Bacterial thioredoxin poses the problem of gripping a small protein across a chemically mixed surface. Beside its redox-active cysteine pair, an exposed tryptophan, a methionine and other nonpolar side chains lie among charged residues and open stretches of backbone. A binder has to cover the greasy parts without leaving polar groups stranded.

The target sequence was: MAEQITDALFDAVVTKSTIPVLVDFWAPWCGPCRALGPTIDELAAEYEGRVRVVKMNVDENMATPAKFMVRSIPTIILFKNGEIVEQLSGAVPKETIAGILEAKALA

The starting nanobody was: QVQLQESGGGLVQPGGSLRLSCAASGSLIAESNVGWYRQAPGKQREPVAISSVDGRTKYAEPVKGRFTISRDNAQNKVYLQMNSLKPEDTAVYYCWLINHILYLFSWGQGTQVTVSS

The two are predicted to dock like this:
């Protein structure tokens, strides 16, 4: 399962990561976020060691979404070398996310 | 378009009180989790208080017992009552809102609170 992270851990886990990091911004009350959850967990397993896939619960961690101008959930942001390389809004298909990982994280 | 406007900040002596107000338009606070975060000069943003749509509240440890978040659903406003203020409370305070129907975030421009003698 994908790791849960917090505002306090964001810098260490995401900004300073030596591999690309995919962050899923979600909340427990958000139906589309819960629907996306299994997809995020599958990607975490499939890309282990190559892309770190994590989740952030925005109800408890509001500073990071504000910093990166996250306007809606679910939102998925791909970070590489501490910078945003892709941002997706909504519960997108696994194939779309995987394609972005292959094209922008691992290329 | 959701807009949030904070007010009520200012300069206050240690031990004093302020009441911050956040007026929302374009989204109903009754359908939303709402809250406050703050940022002091040279520090990272930190949460202050959260009021969930189901009535629960949560406070950061440094402000527990001194700050109270509340809502006025009829006027679509959120408040932060700040008592027993300390110099460490000096920061820009931002309100935020997450609408549970639309899944949308909003936050305001912030209001400055300064606690010094």
């Amino acid at each position: 399962m994908a790791e849960q992270i917090t505002d306090a851990l964001f810098d260490a886990v995401v900004t300073k990561s030596t591999i690309p990091v995919l962050v899923d911004f979600w909340a427990p009350w958000c139906g589309p976020c819960r629907a996306l959850g299994p997809t995020i967990d599958e990607l975490a397993a499939e890309y282990e060691g190559r892309v770190r896939v994590v989740k952030m619960n925005v109800d408890e961690n509001m500073a990071t979404p504000a910093k990166f101008m996250v306007r809606s959930i679910p939102t998925i942001i791909l970070f590489k070398n501490g910078e945003i390389v892709e941002q997706l809004s909504g519960a997108v298909p696994k194939e779309t996310i995987a394609g972005i990982l292959e094209a922008k994280a691992l290329a | 378009q959701v807009q949030l406007q904070e007010s009520g900040g200012g300069l206050v002596q240690p031990g004093g009180s302020l009441r911050l107000s956040c007026a929302a338009s374009g989204s109903l606070i009754a359908e939303s989790n709402v809250g406050w975060y703050r940022q002091a000069p040279g520090k990272q943003r930190e949460p202050v208080a959260i009021s969930s749509v189901d009535g629960r509240t949560k406070y950061a440890e440094p402000v527990k017992g001194r700050f109270t978040i509340s809502r006025d659903n009829a006027q679509n406003k959120v408040y932060l009552q700040m008592n027993s203020l300390k110099p460490e409370d000096t920061a820009v305070y931002y309100c935020w809102l997450i609408n549970h129907i639309l899944y949308l975030f909003s936050w305001g421009q912030g209001t400055q609170v300064t606690v010094s003698s």

Residues are numbered sequentially along each chain, not by an antibody scheme. Every structure and binding outcome here was computed rather than measured.

In the starting model, the binder's CDR3 supplied most of the contacts. Its Y103 and F105 made backbone hydrogen bonds to target I73 and R71, respectively, while I98 and H100 lay against target W29. Binder N33, in CDR1, hydrogen-bonded to target D59. Each design was made from the best one so far, the baseline, and compared with it.

## Design 1: Y103R and L104F

All told, the Y103R and L104F variant was predicted to bind more weakly. In the baseline, binder Y103 covered target W29, C30, P32 and I73, and L104 touched target S72. The variant could not be placed reliably. Arginine may have suited that nonpolar patch poorly, but the two CDR3 substitutions could not be separated.

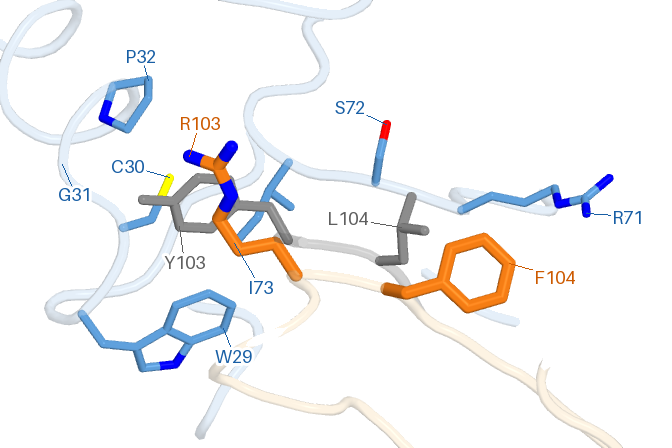
Y103R and L104F near target W29, P32, S72 and I73, with old side chains in gray, new ones in orange and target residues in blue. Only one of the repeated predictions is pictured each time, with dashes for its possible hydrogen bonds; some don't hold up in repeat predictions, and the text doesn't count them.

## Design 2: Y103R and F105Y

The short version for Y103R with F105Y: much worse predicted binding. Binder F105 had nestled among target V58, M62, P65, V70, R71 and I73, and no dependable complex emerged here. Tyrosine brought a hydroxyl to largely nonpolar surroundings, a possible cost on top of the arginine.

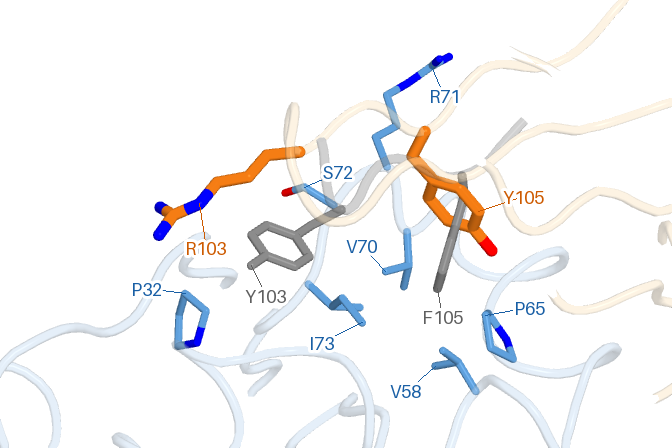
F105Y and Y103R near target P32, V58, V70 and I73.

## Design 3: S52F and I98L

The S52F and I98L mutant looked like a large improvement in predicted binding. In CDR2, S52 had made no lasting contact, whereas F52 reached target D59. In CDR3, L98 kept the contact with target W29 but traded V58 and M62 for I73. Binder R45, F105 and W107 also picked up target A66, S72 and P65, respectively. The pair may have seated the binder more snugly, though neither could be credited alone. Both entered the baseline.

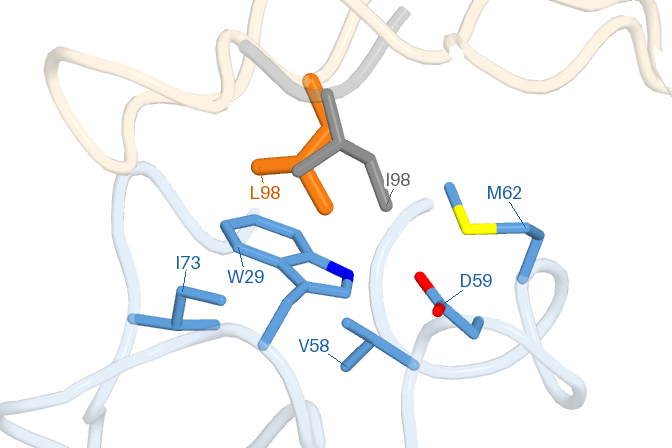
I98L among target W29, V58, D59, M62 and I73.

## Design 4: F105L

After F105L, the model showed a loss in predicted affinity relative to the baseline. Leucine kept the backbone bond to target R71 but no longer reached V58 or V70. Binder W107 shifted too, touching target V70 and R71 while losing M62, P65 and its hydrogen bond to the V70 backbone. The smaller side chain probably underfilled the space the ring had occupied, so the baseline kept F105.

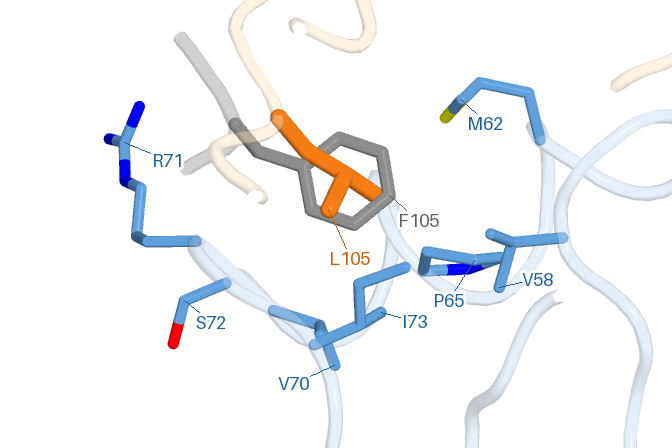
F105L among target V58, M62, V70 and R71.

## Design 5: L28V and I101R

Overall, the L28V and I101R variant was predicted to bind more strongly. Neither position 28 in CDR1 nor 101 in CDR3 held a persistent contact with the target, before or after, so the contacts did not explain the gain. Both substitutions were carried forward.

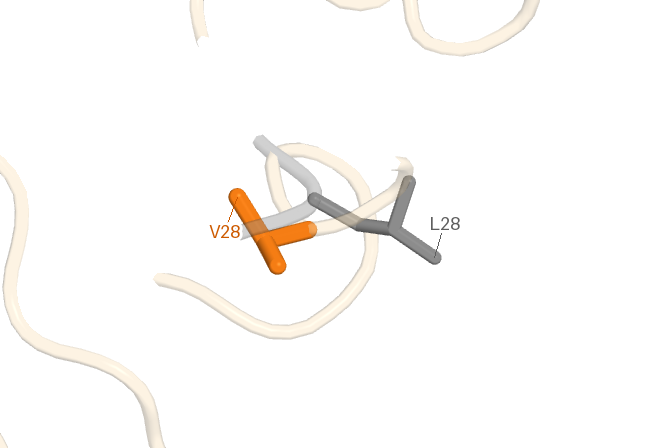
L28V, with no target residue close enough to be drawn.

## Design 6: I50V and L98R

In short, I50V with L98R was expected to bind much worse. Binder I50, in CDR2, had rested against target M62, and L98 against W29 and I73. The variant's placement was uncertain. Valine shortened one nonpolar side chain and arginine put a charge between hydrophobic partners, and either could have hurt. The baseline stood.

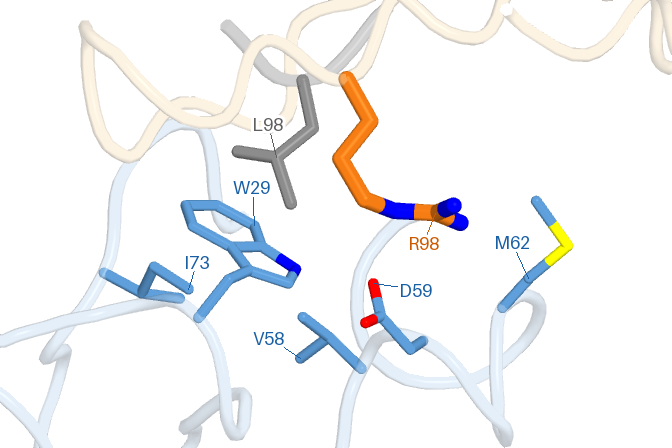
L98R near target W29, V58, M62 and I73.

## Design 7: K58N and W96R

The K58N and W96R mutant looked like a long step backward in the prediction. It lost the salt bridge from CDR2 residue K58 to target E60 and the contact of CDR3 residue W96 with target M62. Binder Y37 and P47 moved onto M62, while R45 lost its hydrogen bond to the target's A66 backbone and W107 left P65 and M69. The lost charge pair or an arginine near nonpolar surface might have been responsible. Neither substitution was kept.

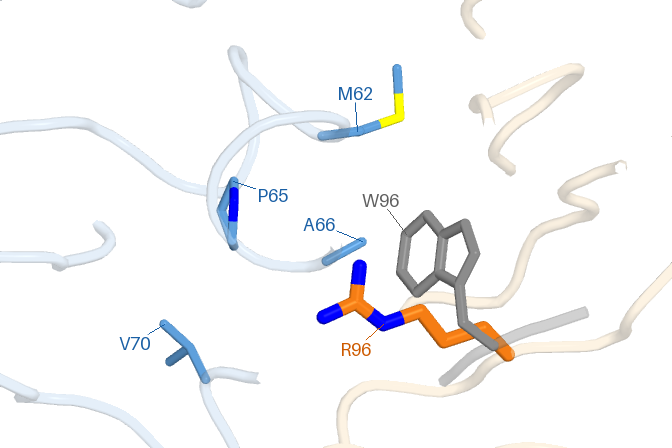
W96R near target M62, P65, A66 and V70.

## Design 8: Y103V

After Y103V, computed affinity fell far below the baseline's. Valine touched only target I73, giving up W29, C30, P32 and the backbone bond, and binder L98 also lost I73. A short side chain branched next to the backbone apparently could not span this patch.

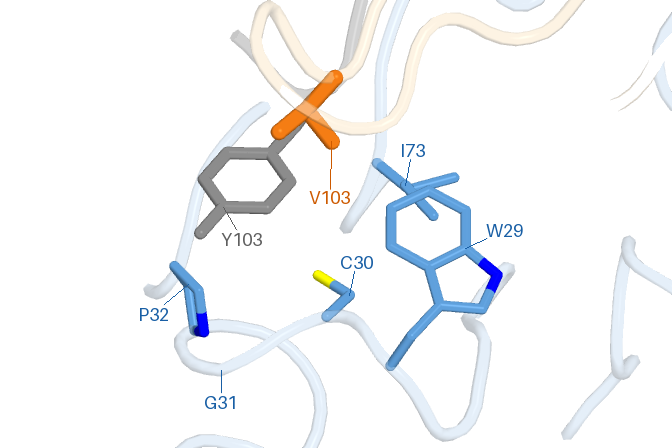
Y103V beside target W29, C30, P32 and I73.

## Design 9: Y103L

All told, the Y103L variant was predicted to bind about as well as the baseline. Leucine retained the contacts with target W29, C30, P32 and I73, along with the backbone bond. Set beside valine, this suggested that nonpolar reach mattered more than an aromatic ring. With no clear gain, Y103 stayed.

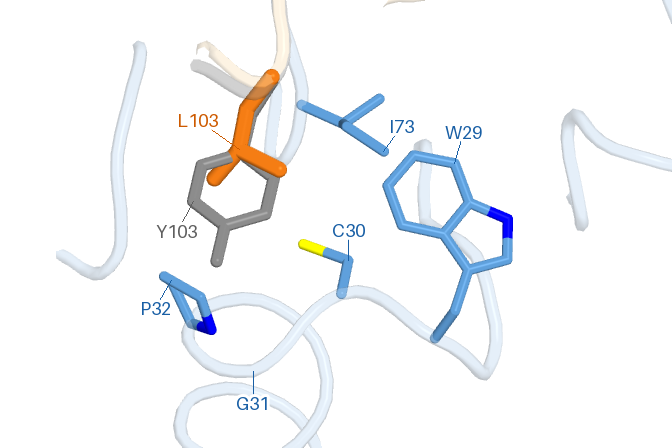
Y103L beside target W29, C30, P32 and I73.

## Design 10: N33V

The short version for N33V: binding was predicted to be far weaker. The asparagine amide in CDR1 had hydrogen-bonded to target D59, which valine only grazed. Although similar in size, valine offered no side-chain donor and probably left the carboxylate short of a partner. N33 was retained.

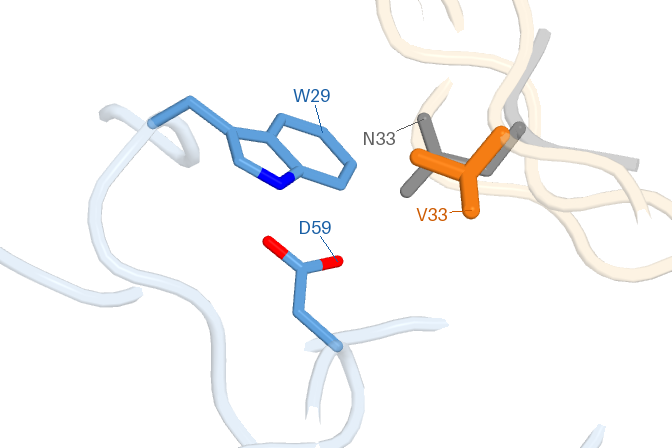
N33V near target W29 and D59.

## Design 11: R56T and H100F

The R56T and H100F mutant looked like a major setback for predicted binding. Binder R56, in CDR2, had no regular partner in the baseline, while H100 leaned on target W29. Phenylalanine could in principle pack against tryptophan, yet the model found no trustworthy arrangement. The contacts did not reveal why, and both substitutions were dropped.

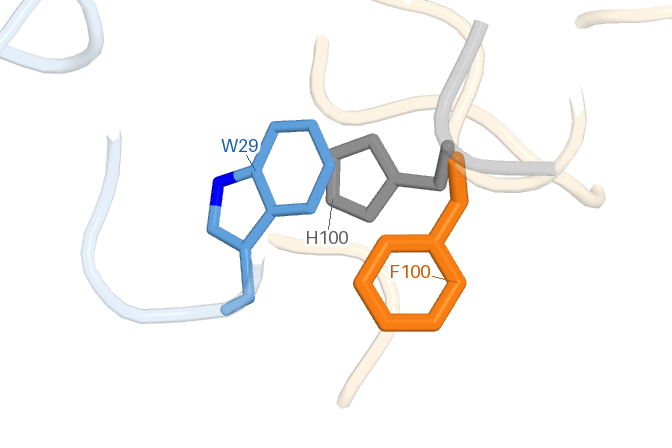
H100F beside target W29.

## Design 12: F105K

After F105K, the binder was expected to lose much of its affinity relative to the baseline. The ring had met target V58, M62, V70, R71 and S72, and the lysine variant could not be docked with confidence. Placing a charge in this mostly hydrophobic space, near a target arginine, was probably costly.

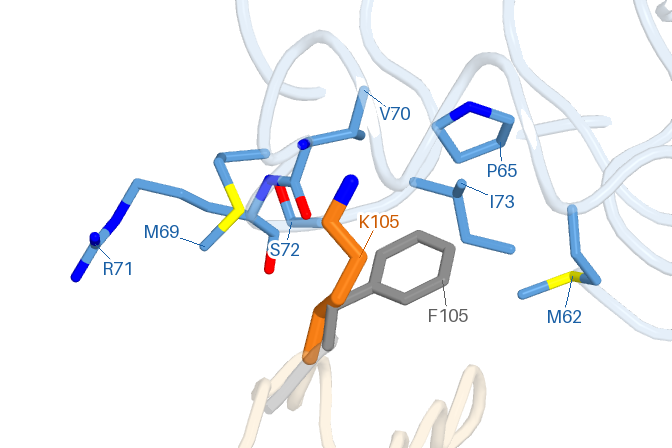
F105K, laid onto the earlier design's pose, near target M62, V70 and R71.

## Design 13: Y103E and F105I

Taken together, Y103E and F105I were predicted to weaken binding greatly, and the binder's position became unclear. Glutamate brought a charge to the nonpolar patch around target P32, while isoleucine removed the ring that had reached target V58 and V70. Either was a plausible cause, and the baseline was unchanged.

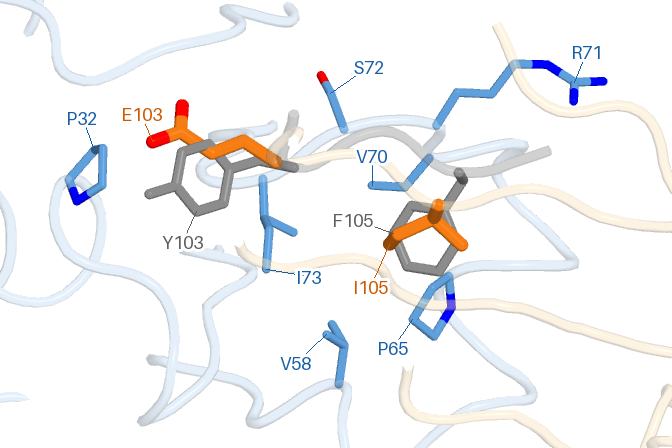
F105I and Y103E near target P32, V58, V70 and I73.

## Design 14: L98V and F105W

In brief, L98V with F105W made computed binding much worse. No reliable complex was obtained. Valine may have fallen short of target W29 and I73, and tryptophan may have crowded the space by V58 and V70. The pairing left open whether extra bulk at binder position 105 was itself harmful. Neither went forward.

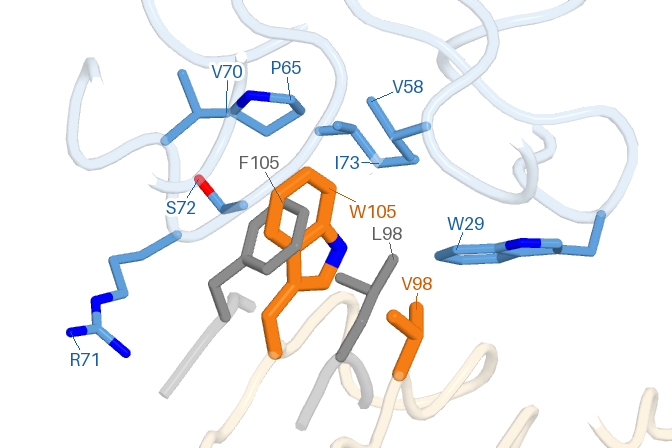
F105W and L98V near target W29, V58, V70 and I73.

## Design 15: K58W and H100V

The K58W and H100V mutant looked like a step backward in modelled binding. Tryptophan gave up the salt bridge to target E60 without finding another partner. V100 still touched target W29, but binder L104 lost target S72. The missing charge pair was one possible cause, and the smaller surface offered to W29 another. Both substitutions were discarded.

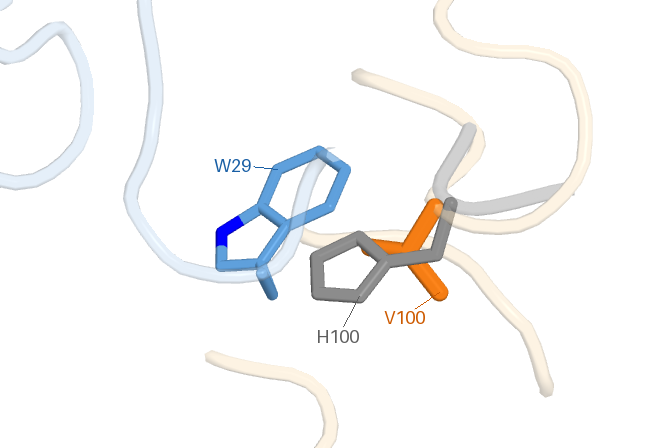
H100V beside target W29.

## Design 16: H100D

After H100D, predicted affinity dropped steeply from the baseline. Histidine had lain against target W29, whereas the aspartate variant had no well-defined placement. A small carboxylate is costly to strip of water and a poor partner for an indole face, which may explain the loss. H100 stayed.

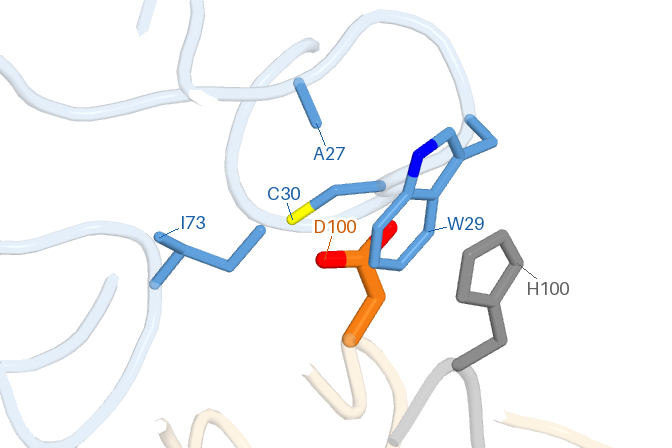
H100D, laid onto the earlier design's pose, near target A27, W29, C30 and I73.

## Design 17: N99S and Y103F

On balance, the N99S and Y103F variant was predicted to bind much like the baseline. CDR3 position 99 only brushed target W29 with either side chain, and F103 preserved the tyrosine's contacts and backbone bond. As with leucine, the hydroxyl appeared dispensable. The pair was not adopted.

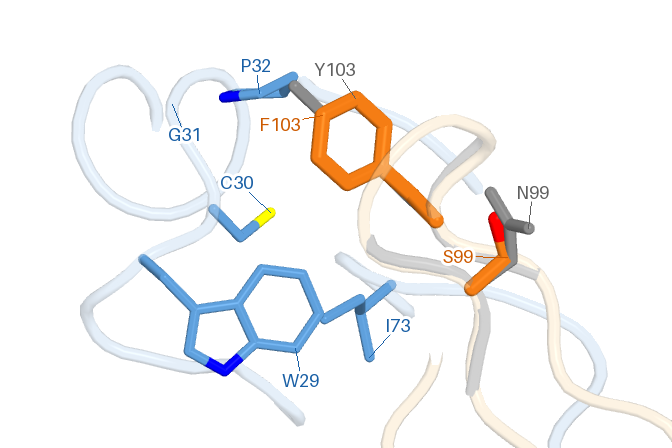
Y103F and N99S near target W29, C30, P32 and I73.

## Design 18: L104E

The short version for L104E: better predicted binding. Leucine had rested against target S72, while glutamate only skimmed R71 and S72. Binder Y37 gained a hydrogen bond to the target's M62 backbone, and both Y37 and P47 settled against M62. Meanwhile, binder R45 lost its backbone partner at target A66, W96 left M62 and L98 left I73.

Attraction to target R71 may have helped, though no salt bridge was seen. The Y37 and P47 contacts had also appeared in design 7, so they were no guarantee of a gain. L104E was kept.

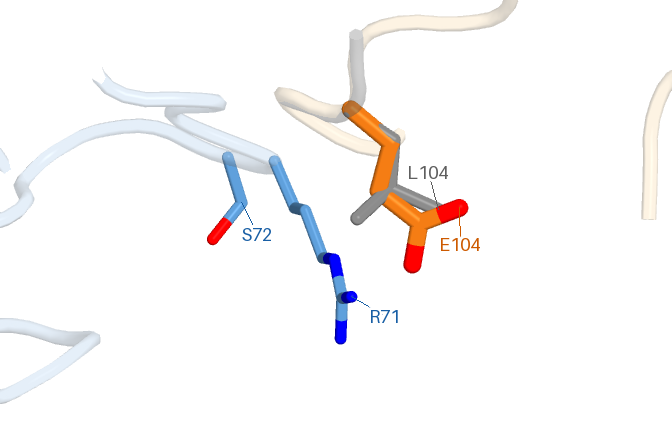
L104E beside target R71 and S72.

## The overall best design

Design 18 was the best, carrying L28V, S52F, I98L, I101R and L104E. Its interface was modelled with confidence, and its predicted binding was far better than the starting nanobody's.

Its sequence was: QVQLQESGGGLVQPGGSLRLSCAASGSVIAESNVGWYRQAPGKQREPVAISFVDGRTKYAEPVKGRFTISRDNAQNKVYLQMNSLKPEDTAVYYCWLLNHRLYEFSWGQGTQVTVSS

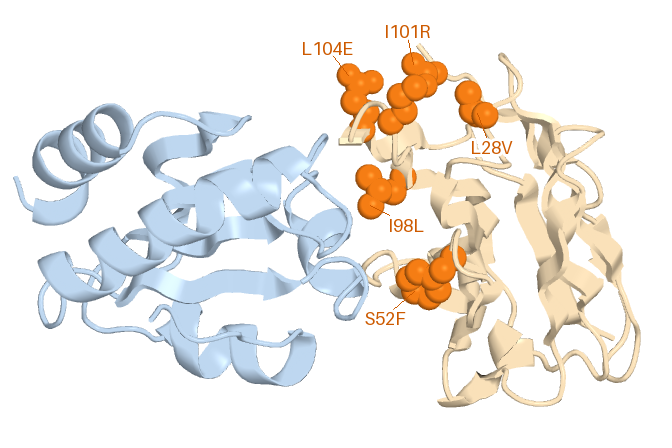
The final complex, with the target in pale blue, the binder in pale orange and side chains that differ from the start as orange spheres.

## What this target wants from a binder

The predictions favored a CDR3 that paired its backbone with target R71 and I73 while covering the neighboring nonpolar surface. Binder position 103 needed enough hydrophobic reach for target W29, C30 and P32: tyrosine, phenylalanine and leucine served, but valine fell short. Position 105, against target V58 and V70, preferred phenylalanine, with even leucine predicted to weaken binding. Position 104, between them, did better with glutamate than leucine.

Around that core, the models favored a hydrogen-bond donor at binder position 33 for target D59, and L98 and H100 against target W29. Target M62 was covered by binder Y37, P47, I50 and F52, although the benefit of F52 was seen only together with L98. Basic CDR2 residues suited target E60: in the final model, R56 formed the salt bridge and K58 bonded to its backbone. Every design that replaced either did worse, though always with a second substitution.

The clearest things the predictions argued against were lysine or leucine at binder position 105, aspartate at 100, and valine at 33 or 103. Charges at 96, 98 and 103 also fared badly, but only paired substitutions tested them.